Antibody recognition of a bacterial DUF5678 domain-containing protein

The starting design was an antibody Fv, its heavy and light variable domains set against a bacterial DUF5678 domain-containing protein.

Target sequence: MFLGTFAMSNQIEKIKEIKRKYEKDWLAIDNVVAVGVGRTSDGSIGLIVSVKENAGKIRKQIPSKINGIVIEVQETGEIKAL

Starting design: VH: EVQLVESGGGLVQPGGSLRLSCAASGFTSSDPDFHWVRQAPGKGLEWVASIDPKDGETYYADSVKGRFTISADTSKNTAYLQMNSLRAEDTAVYYCARQADDDDDVDDRAMAYWGQGTLVTVSS VL: DIQMTQSPSSLSASVGDRVTITCRASQSIISYLAWYQQKPGKAPKLLIYSIDYLLSGVPSRFSGSRSGTDFTLTISSLQPEDFATYYCQQFYGSTRSITFGQGTKVEIK

Computed backbone of the complex, before any changes:
């Protein structure tokens, strides 16, 4: 039985839906520079909202969870090519 | 079982003061924001104030700024609304509401939990 | 400030009817839109969060949708327990303000 495989597929579908729904809105917030799929601090796969500064303030503007998917604001400064 | 219980409503003269309480129980953490939402007789819902208990940051509707103060006691999982300089238009049922707790799938911007409301009447 | 203009303010409908309620935001918002049901003498009850996710236990006849700044609650086949007032609610993150629509009363015809 491949229960882990089904759970990953369901989670990826939720992540894609949330990213599509909100990415443009989140990128419009001042200091938000990227939205991407990544591993969150609790070890789950979710959405990472990368910000130049003021992560604490921006964290108040964005839900920490939608439909069971963790959304984590991370302060990364400027986005580097690589 | 999650519960929110408001108290402190009553009849007060214009210019008077009241203090409302919202006692929360059954939450897994003290982190969810507290919201006060009021509803005047026969009218719709109006947001009043919010507090983030994690850092004490507060937010107010323009209609109450300078007159109302929201506060929280995280050790009691309780929020308060101090209402000063009350006016007739402040007459309403005052609801306490909170967003989802950590173990819910719900967007933490939605008010998943509501109390029963407490009536404030401001009348001469 | 953002206004949420809800329409209609009231409607009369029969059991089995398809009911549509619309909220329009006065400007582009981050769309943390929720829908609530309220019955007389009771607190509001969350139905839908994040535009179109149904809270657990909410019947599948309820649905939400978005087109630009217009948000719609649909009841595909109205039931007797659905006669209530419905509110939309949004969170405007830059000011941390919360705005409700004016409400739509759904009455029995």
């Amino acid at each position: 039985m491949f229960l882990g495989t089904f759970a990953m597929s369901n989670q990826i579908e939720k992540i894609k839906e949330i990213k599509r729904k909100y990415e443009k809105d989140w990128l419009a917030i001042d200091n938000v520079v990227a939205v991407g799929v990544g591993r969150t601090s609790d070890g789950s796969i979710g959405l990472i909202v990368s910000v130049k500064e003021n992560a604490g303030k921006i964290r108040k503007q964005i839900p920490s969870k939608i439909n069971g998917i963790v959304i984590e604001v991370q302060e990364t400064g400027e986005i580097k090519a690589l | 079982e999650v519960q929110l219980v408001e108290s402190g409503g009553g009849l007060v003269q214009p210019g008077g003061s009241l203090r409302l309480s919202c006692a929360a129980s059954g939450f897994t953490s003290s982190d969810p924001d507290f919201h006060w939402v009021r509803q005047a007789p026969g009218k719709g819902l109006e947001w009043v104030a919010s507090i983030d208990p994690k850092d004490g940051e507060t937010y107010y509707a323009d209609s109450v700024k300078g007159r109302f103060t929201i506060s929280a006691d995280t050790s009691k999982n309780t929020a308060y609304l101090q209402m000063n300089s009350l006016r007739a238009e402040d007459t309403a049922v005052y609801y306490c509401a909170r967003q989802a707790d950590d173990d819910d799938d719900v967007d933490d911007r939605a008010m998943a939990y509501w109390g029963q409301g407490t009536l404030v009447t401001v009348s001469s | 400030d953002i206004q949420m203009t809800q329409s209609p303010s009231s409607l009369s409908a029969s059991v089995g009817d398809r009911v549509t309620i619309t909220c329009r935001a006065s400007q582009s918002i981050i769309s943390y839109l929720a829908w609530y049901q309220q019955k007389p003498g009771k607190a509001p009850k969350l139905l839908i969060y994040s535009i179109d996710y149904l809270l657990s236990g909410v019947p599948s006849r309820f649905s939400g949708s978005r087109s630009g700044t217009d948000f719609t609650l649909t009841i595909s086949s109205l039931q007797p327990e659905d006669f209530a007032t419905y509110y939309c609610q949004q969170f405007y993150g830059s000011t941390r303000s919360i705005t409700f629509g004016q409400g739509t009363k759904v009455e029995i015809k």

Antibody residues carry the prefix H: or L:, target residues carry none, and numbering is sequential along each chain. All structures and binding effects were computed, and would need confirming by experiment.

The heavy chain surrounded K60 with three carboxylates, H:D52, H:D55 and H:E57, while its acidic CDR-H3 followed the target loop from P63 to G68. The light chain covered the helical stretch from E17 to W26. There L:I30 and L:Y32 lay against aromatic side chains, L:D52 paired with K21, and L:Y53 reached from E17 across to I66 and N67.

1. With H:D105Q/H:D108K, predicted binding deteriorated sharply from that of the starting design. In CDR-H3, H:D105 had made a backbone hydrogen bond with N67 and rested against G68, whereas glutamine only brushed K65. H:D108 had hydrogen-bonded to S64 and touched P63, but lysine found no lasting partner. Removing two negative charges and adding a positive one near K65 plausibly unsettled the loop.

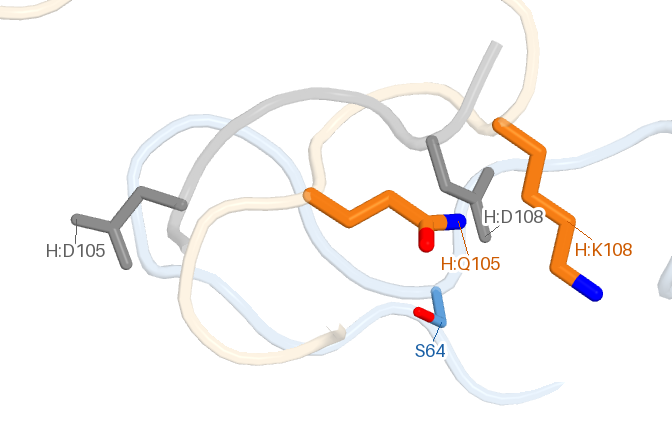
H:D105Q/H:D108K near S64, with the old binder laid onto the new pose; old side chains are gray, new ones orange and target residues blue. Here and below, any dashes link polar atoms that lie close in one sampled model; some don't hold up in repeat predictions, and the text doesn't count them.

2. In the H:V106D/L:Y49H variant, the modelled interaction was greatly weakened. H:V106 in CDR-H3 had only grazed K65, and the framework residue L:Y49 had only grazed N67. The variant could not be placed reliably on the target, and those faint original contacts did not explain why.

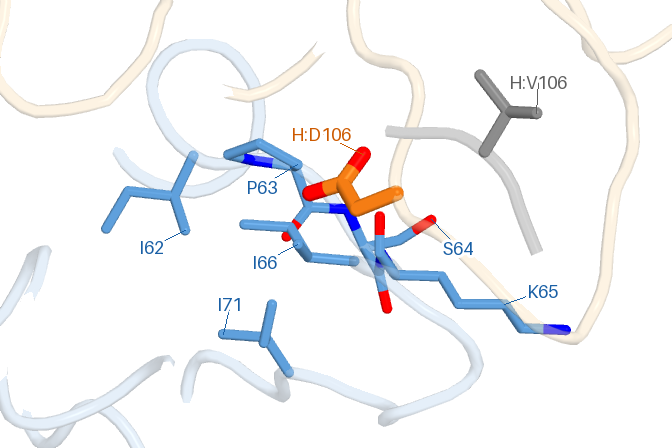
H:V106D laid onto the earlier design's pose, beside I62, P63, S64, K65, I66 and I71.

3. Predicted affinity following H:V106L turned out lower. Leucine skimmed I66 as well as K65, and CDR-H3 gained contacts elsewhere, but L:Y32 lost its hold on Y22 and W26, and L:I51 left K21. With neither leucine nor aspartate faring well, valine's compact, branched shape may have helped set the loop's conformation.

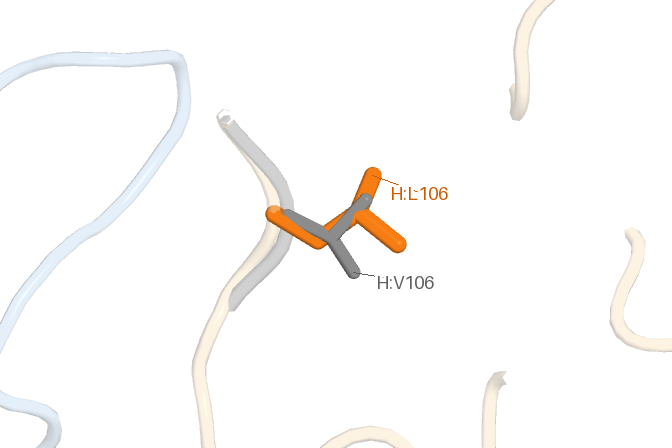
H:V106L, with no target residue close enough to be drawn.

4. For the L:S31I/L:I51L variant, computed affinity fell steeply. L:S31 in CDR-L1 had lightly touched Y22, and L:I51 in CDR-L2 had leaned against K21. No dependable pose emerged. Added bulk at one position or altered branching at the other may have spoiled the fit against the helix.

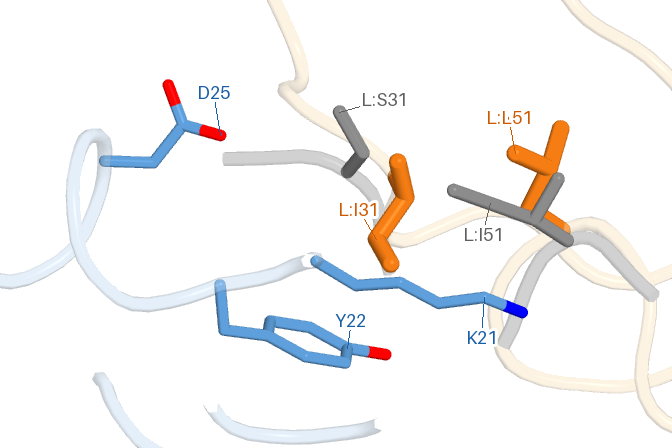
L:S31I/L:I51L beside K21, Y22 and D25.

5. The H:D107F/L:Y32E variant was predicted to bind much worse. The ring of L:Y32 had lain against Y22, Q61 and P63, with hydrogen bonds to W26 and the Q61 backbone; glutamate kept only the P63 contact. Phenylalanine at H:107 exchanged P63 and I66 for S64. Losing a tyrosine that joined two parts of the site was a likely cost, though neither mutation was tested alone.

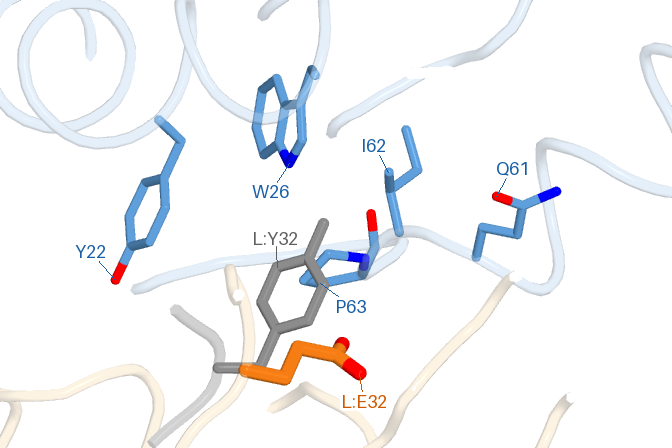
L:Y32E among Y22, W26, Q61, I62 and P63.

6. For H:R109I/L:S94E, the computed verdict was favorable, and this candidate became the best design so far. Isoleucine in CDR-H3 gave up arginine's hydrogen bonds to the backbone of R59, K60 and I62 but stayed against P63, a natural partner for a nonpolar side chain. In CDR-L3, glutamate merely brushed Q61, as serine had. Elsewhere, H:D104 gained a backbone hydrogen bond to K65 and L:Y53 reached I18. Both mutations made the binder more negative, which may have suited this lysine-rich surface.

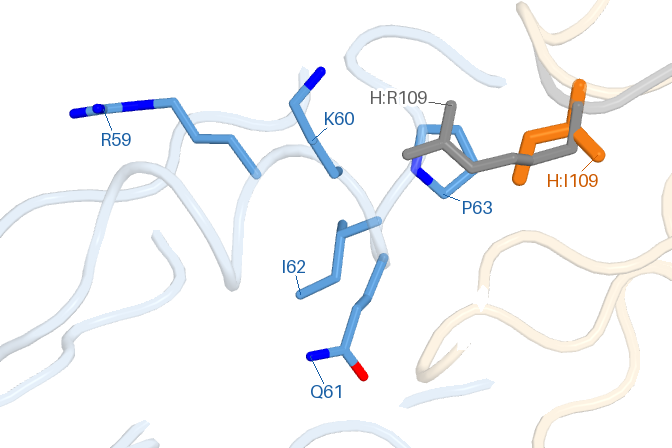
H:R109I beside R59, K60, Q61, I62 and P63.

7. With L:I29A/L:Y53E, predicted binding persisted about unchanged, and the pair was not retained. Alanine lost a marginal contact with D25. In CDR-L2, glutamate traded tyrosine's packing against I18, I66 and N67 for a salt bridge to K21 and a hydrogen bond to N67. These polar contacts may have compensated for the missing ring.

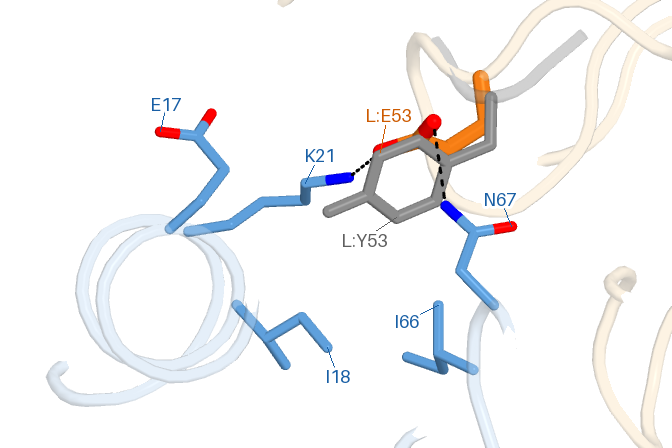
L:Y53E among E17, I18, K21, I66 and N67.

8. In the H:D103Y/H:D107E variant, the modelled interaction was much weaker than in the best design so far. Tyrosine lost the slight contact H:D103 had with K65, and the longer acid at H:107 met P63 instead of I66. The H:D104 backbone bond to K65 also disappeared. Both replacements tried at H:107 had now lost I66, suggesting that the short aspartate fitted best, although each came with a second mutation.

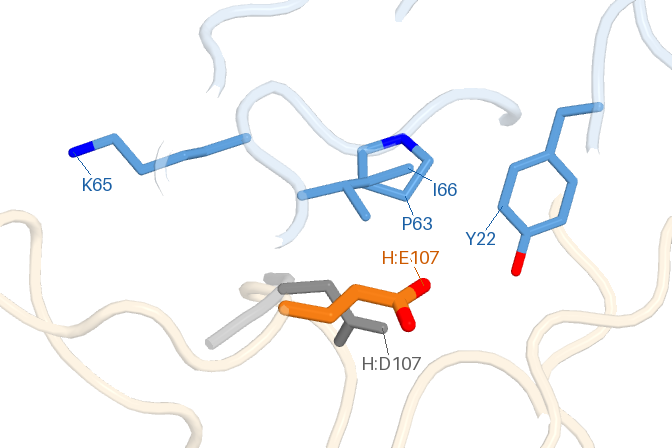
H:D107E near Y22, P63, K65 and I66.

9. Predicted affinity following L:S31G turned out higher, and the mutation was carried forward. Glycine kept the backbone hydrogen bond to Y22 that serine made, and no other contact changed. The contacts therefore did not explain the gain, but removing the side chain may have eased crowding or allowed a more comfortable turn in CDR-L1.

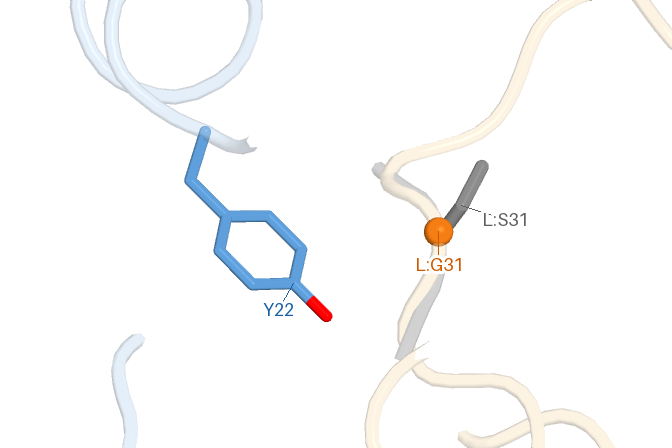
L:S31G beside Y22.

10. For the H:I109Y/L:Y53H variant, computed affinity fell far below that of the best design so far. Tyrosine at H:109 still met P63. L:Y53 had hydrogen-bonded to E17 and touched I18, K21, I66 and N67, but histidine retained only N67. CDR-H3 also lost backbone bonds to K65, N67 and G68. Histidine seemingly offered neither tyrosine's reach nor glutamate's compensating charge, though its share of the loss was not isolated.

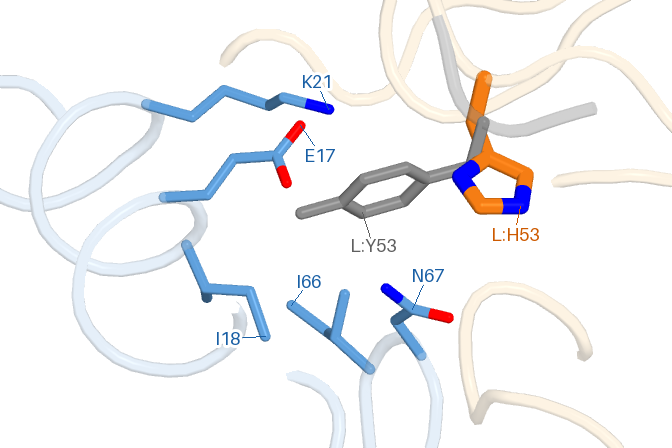
L:Y53H among E17, I18, K21, I66 and N67.

11. The H:D104E/L:D52W variant was expected to bind far worse. Glutamate preserved the backbone bond from H:104 to K65. In CDR-L2, tryptophan replaced the salt bridge to K21 with packing against K21 and Y22, while L:S50 lost its backbone bond to K21. The disruption around this lysine suggested that a small acid suited it better than a bulky ring.

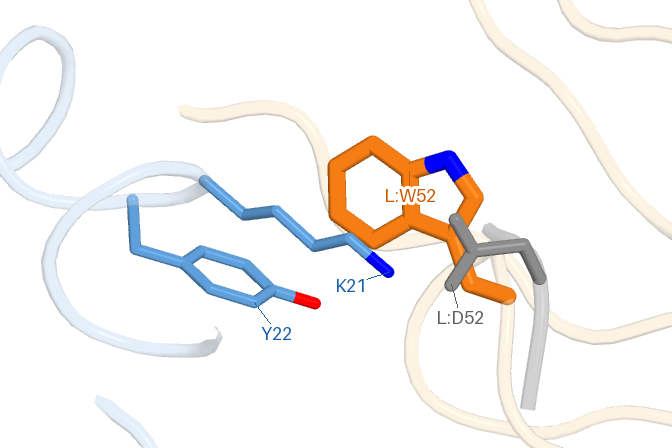
L:D52W beside K21 and Y22.

12. For H:E57L/L:G31I, the computed verdict was strongly unfavorable. In CDR-H2, H:E57 was by now only lightly touching K60, as did leucine, but the mutation removed a complementary charge. Isoleucine at L:31 lost the backbone bond to Y22, and H:D105 let go of N67 and G68. Both pairs containing L:I31 had fared badly while glycine alone had helped, consistent with scant room beside Y22.

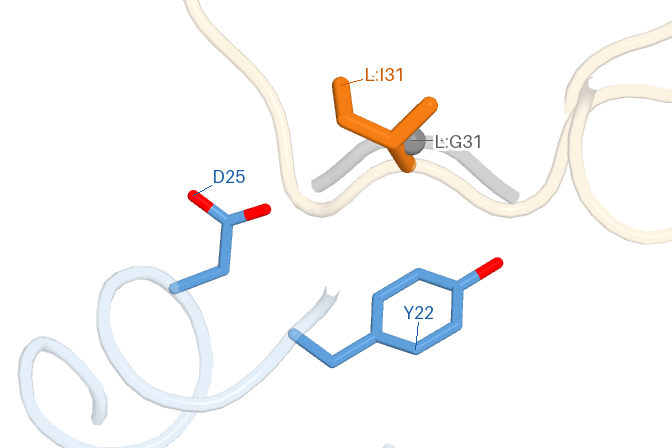
L:G31I beside Y22 and D25.

13. With H:A110T/L:I29V, predicted binding improved, making this the best design so far. Neither alanine nor threonine at H:110 engaged the target, and valine skimmed D25 much as isoleucine had. Elsewhere, H:V106 gained a backbone hydrogen bond with N67, and L:S50 gained hydrogen bonds to K21 and Y22. The benefit was probably indirect, through the positioning of the loops, and could not be assigned to either mutation.

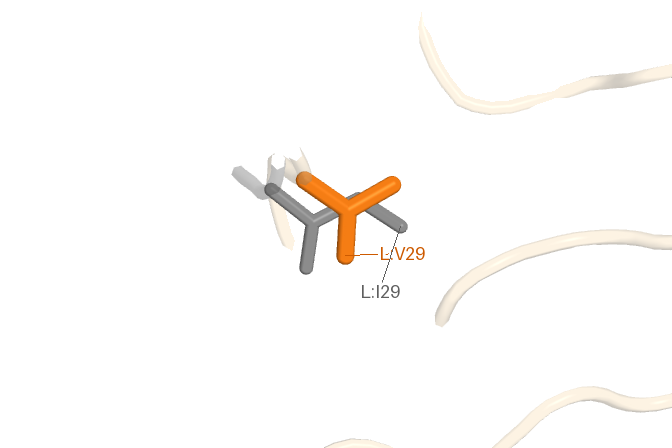
L:I29V, with no target residue near enough to be shown.

14. In the H:D102S/H:D103T variant, the modelled interaction was essentially preserved, and the mutations were not kept. Serine maintained the backbone hydrogen bond to K65, and threonine brushed that lysine as aspartate had. A main-chain bond needs no carboxylate, which probably explained why small neutral residues served here.

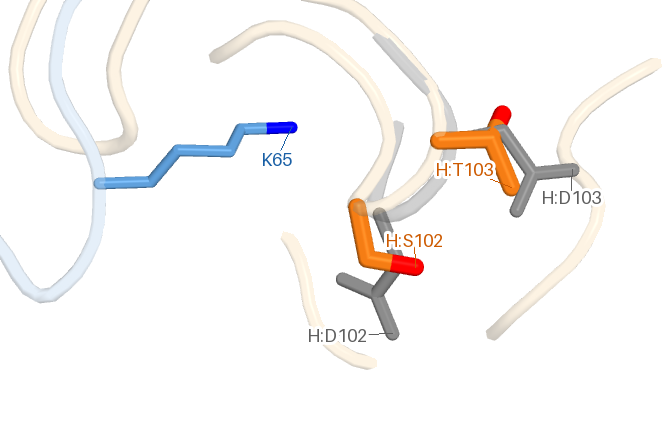
H:D102S/H:D103T beside K65.

15. Predicted affinity following H:Y59W/H:D104S turned out about the same, so the best design so far stood. Tryptophan in CDR-H2 remained at the fringe of K60, and serine kept the backbone bond from H:104 to K65, as both acids had. L:Y49 lost its contacts with N67 at no evident net cost.

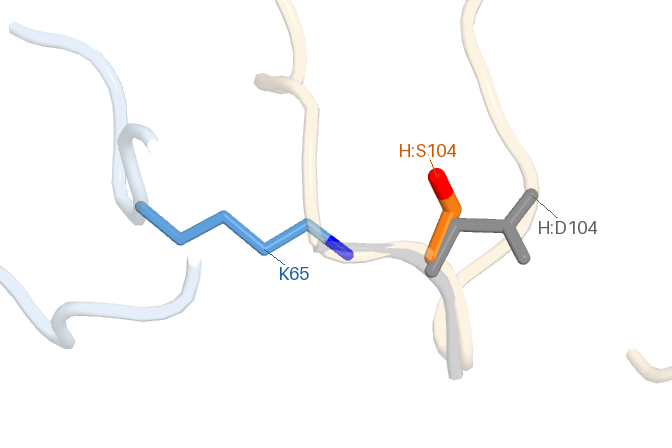
H:D104S beside K65.

The best design overall was candidate 13, which carried H:R109I/H:A110T/L:I29V/L:S31G/L:S94E. It had a confidently modelled interface and was predicted to bind far better than the starting design.

Final design: VH: EVQLVESGGGLVQPGGSLRLSCAASGFTSSDPDFHWVRQAPGKGLEWVASIDPKDGETYYADSVKGRFTISADTSKNTAYLQMNSLRAEDTAVYYCARQADDDDDVDDITMAYWGQGTLVTVSS VL: DIQMTQSPSSLSASVGDRVTITCRASQSVIGYLAWYQQKPGKAPKLLIYSIDYLLSGVPSRFSGSRSGTDFTLTISSLQPEDFATYYCQQFYGETRSITFGQGTKVEIK

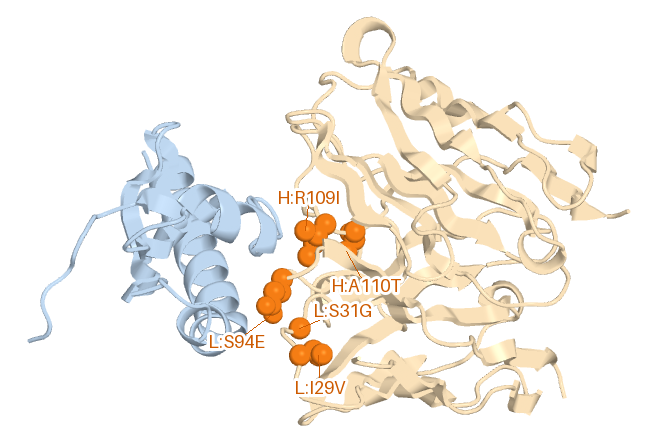
The final complex, with the target pale blue, the binder pale orange and side chains that differ from the start as orange spheres.

The predictions favored a binder that met the target's lysines with acids and followed its loop with main-chain hydrogen bonds. H:D52, H:D55 and H:E57 paired with K60, and L:D52 with K21. Along P63 to G68, the preferred CDR-H3 kept aspartate at H:105, H:107 and H:108, valine at H:106 and isoleucine at H:109, whereas H:102 to H:104 tolerated small neutral polar residues. Around Y22 and W26, the favored arrangement was nonpolar L:I30, glycine at L:31 and tyrosine at L:32. Tyrosine at L:53 linked the helix to the loop, with glutamate a possible alternative.

The predictions argued against bulk at L:31 and L:52, larger side chains at H:106 and H:107, positive charge at H:108, and replacing L:Y32 with an acid or L:Y53 with histidine. Most of these cautions came from paired mutations, and only the preferences for L:G31 over serine and H:V106 over leucine were isolated.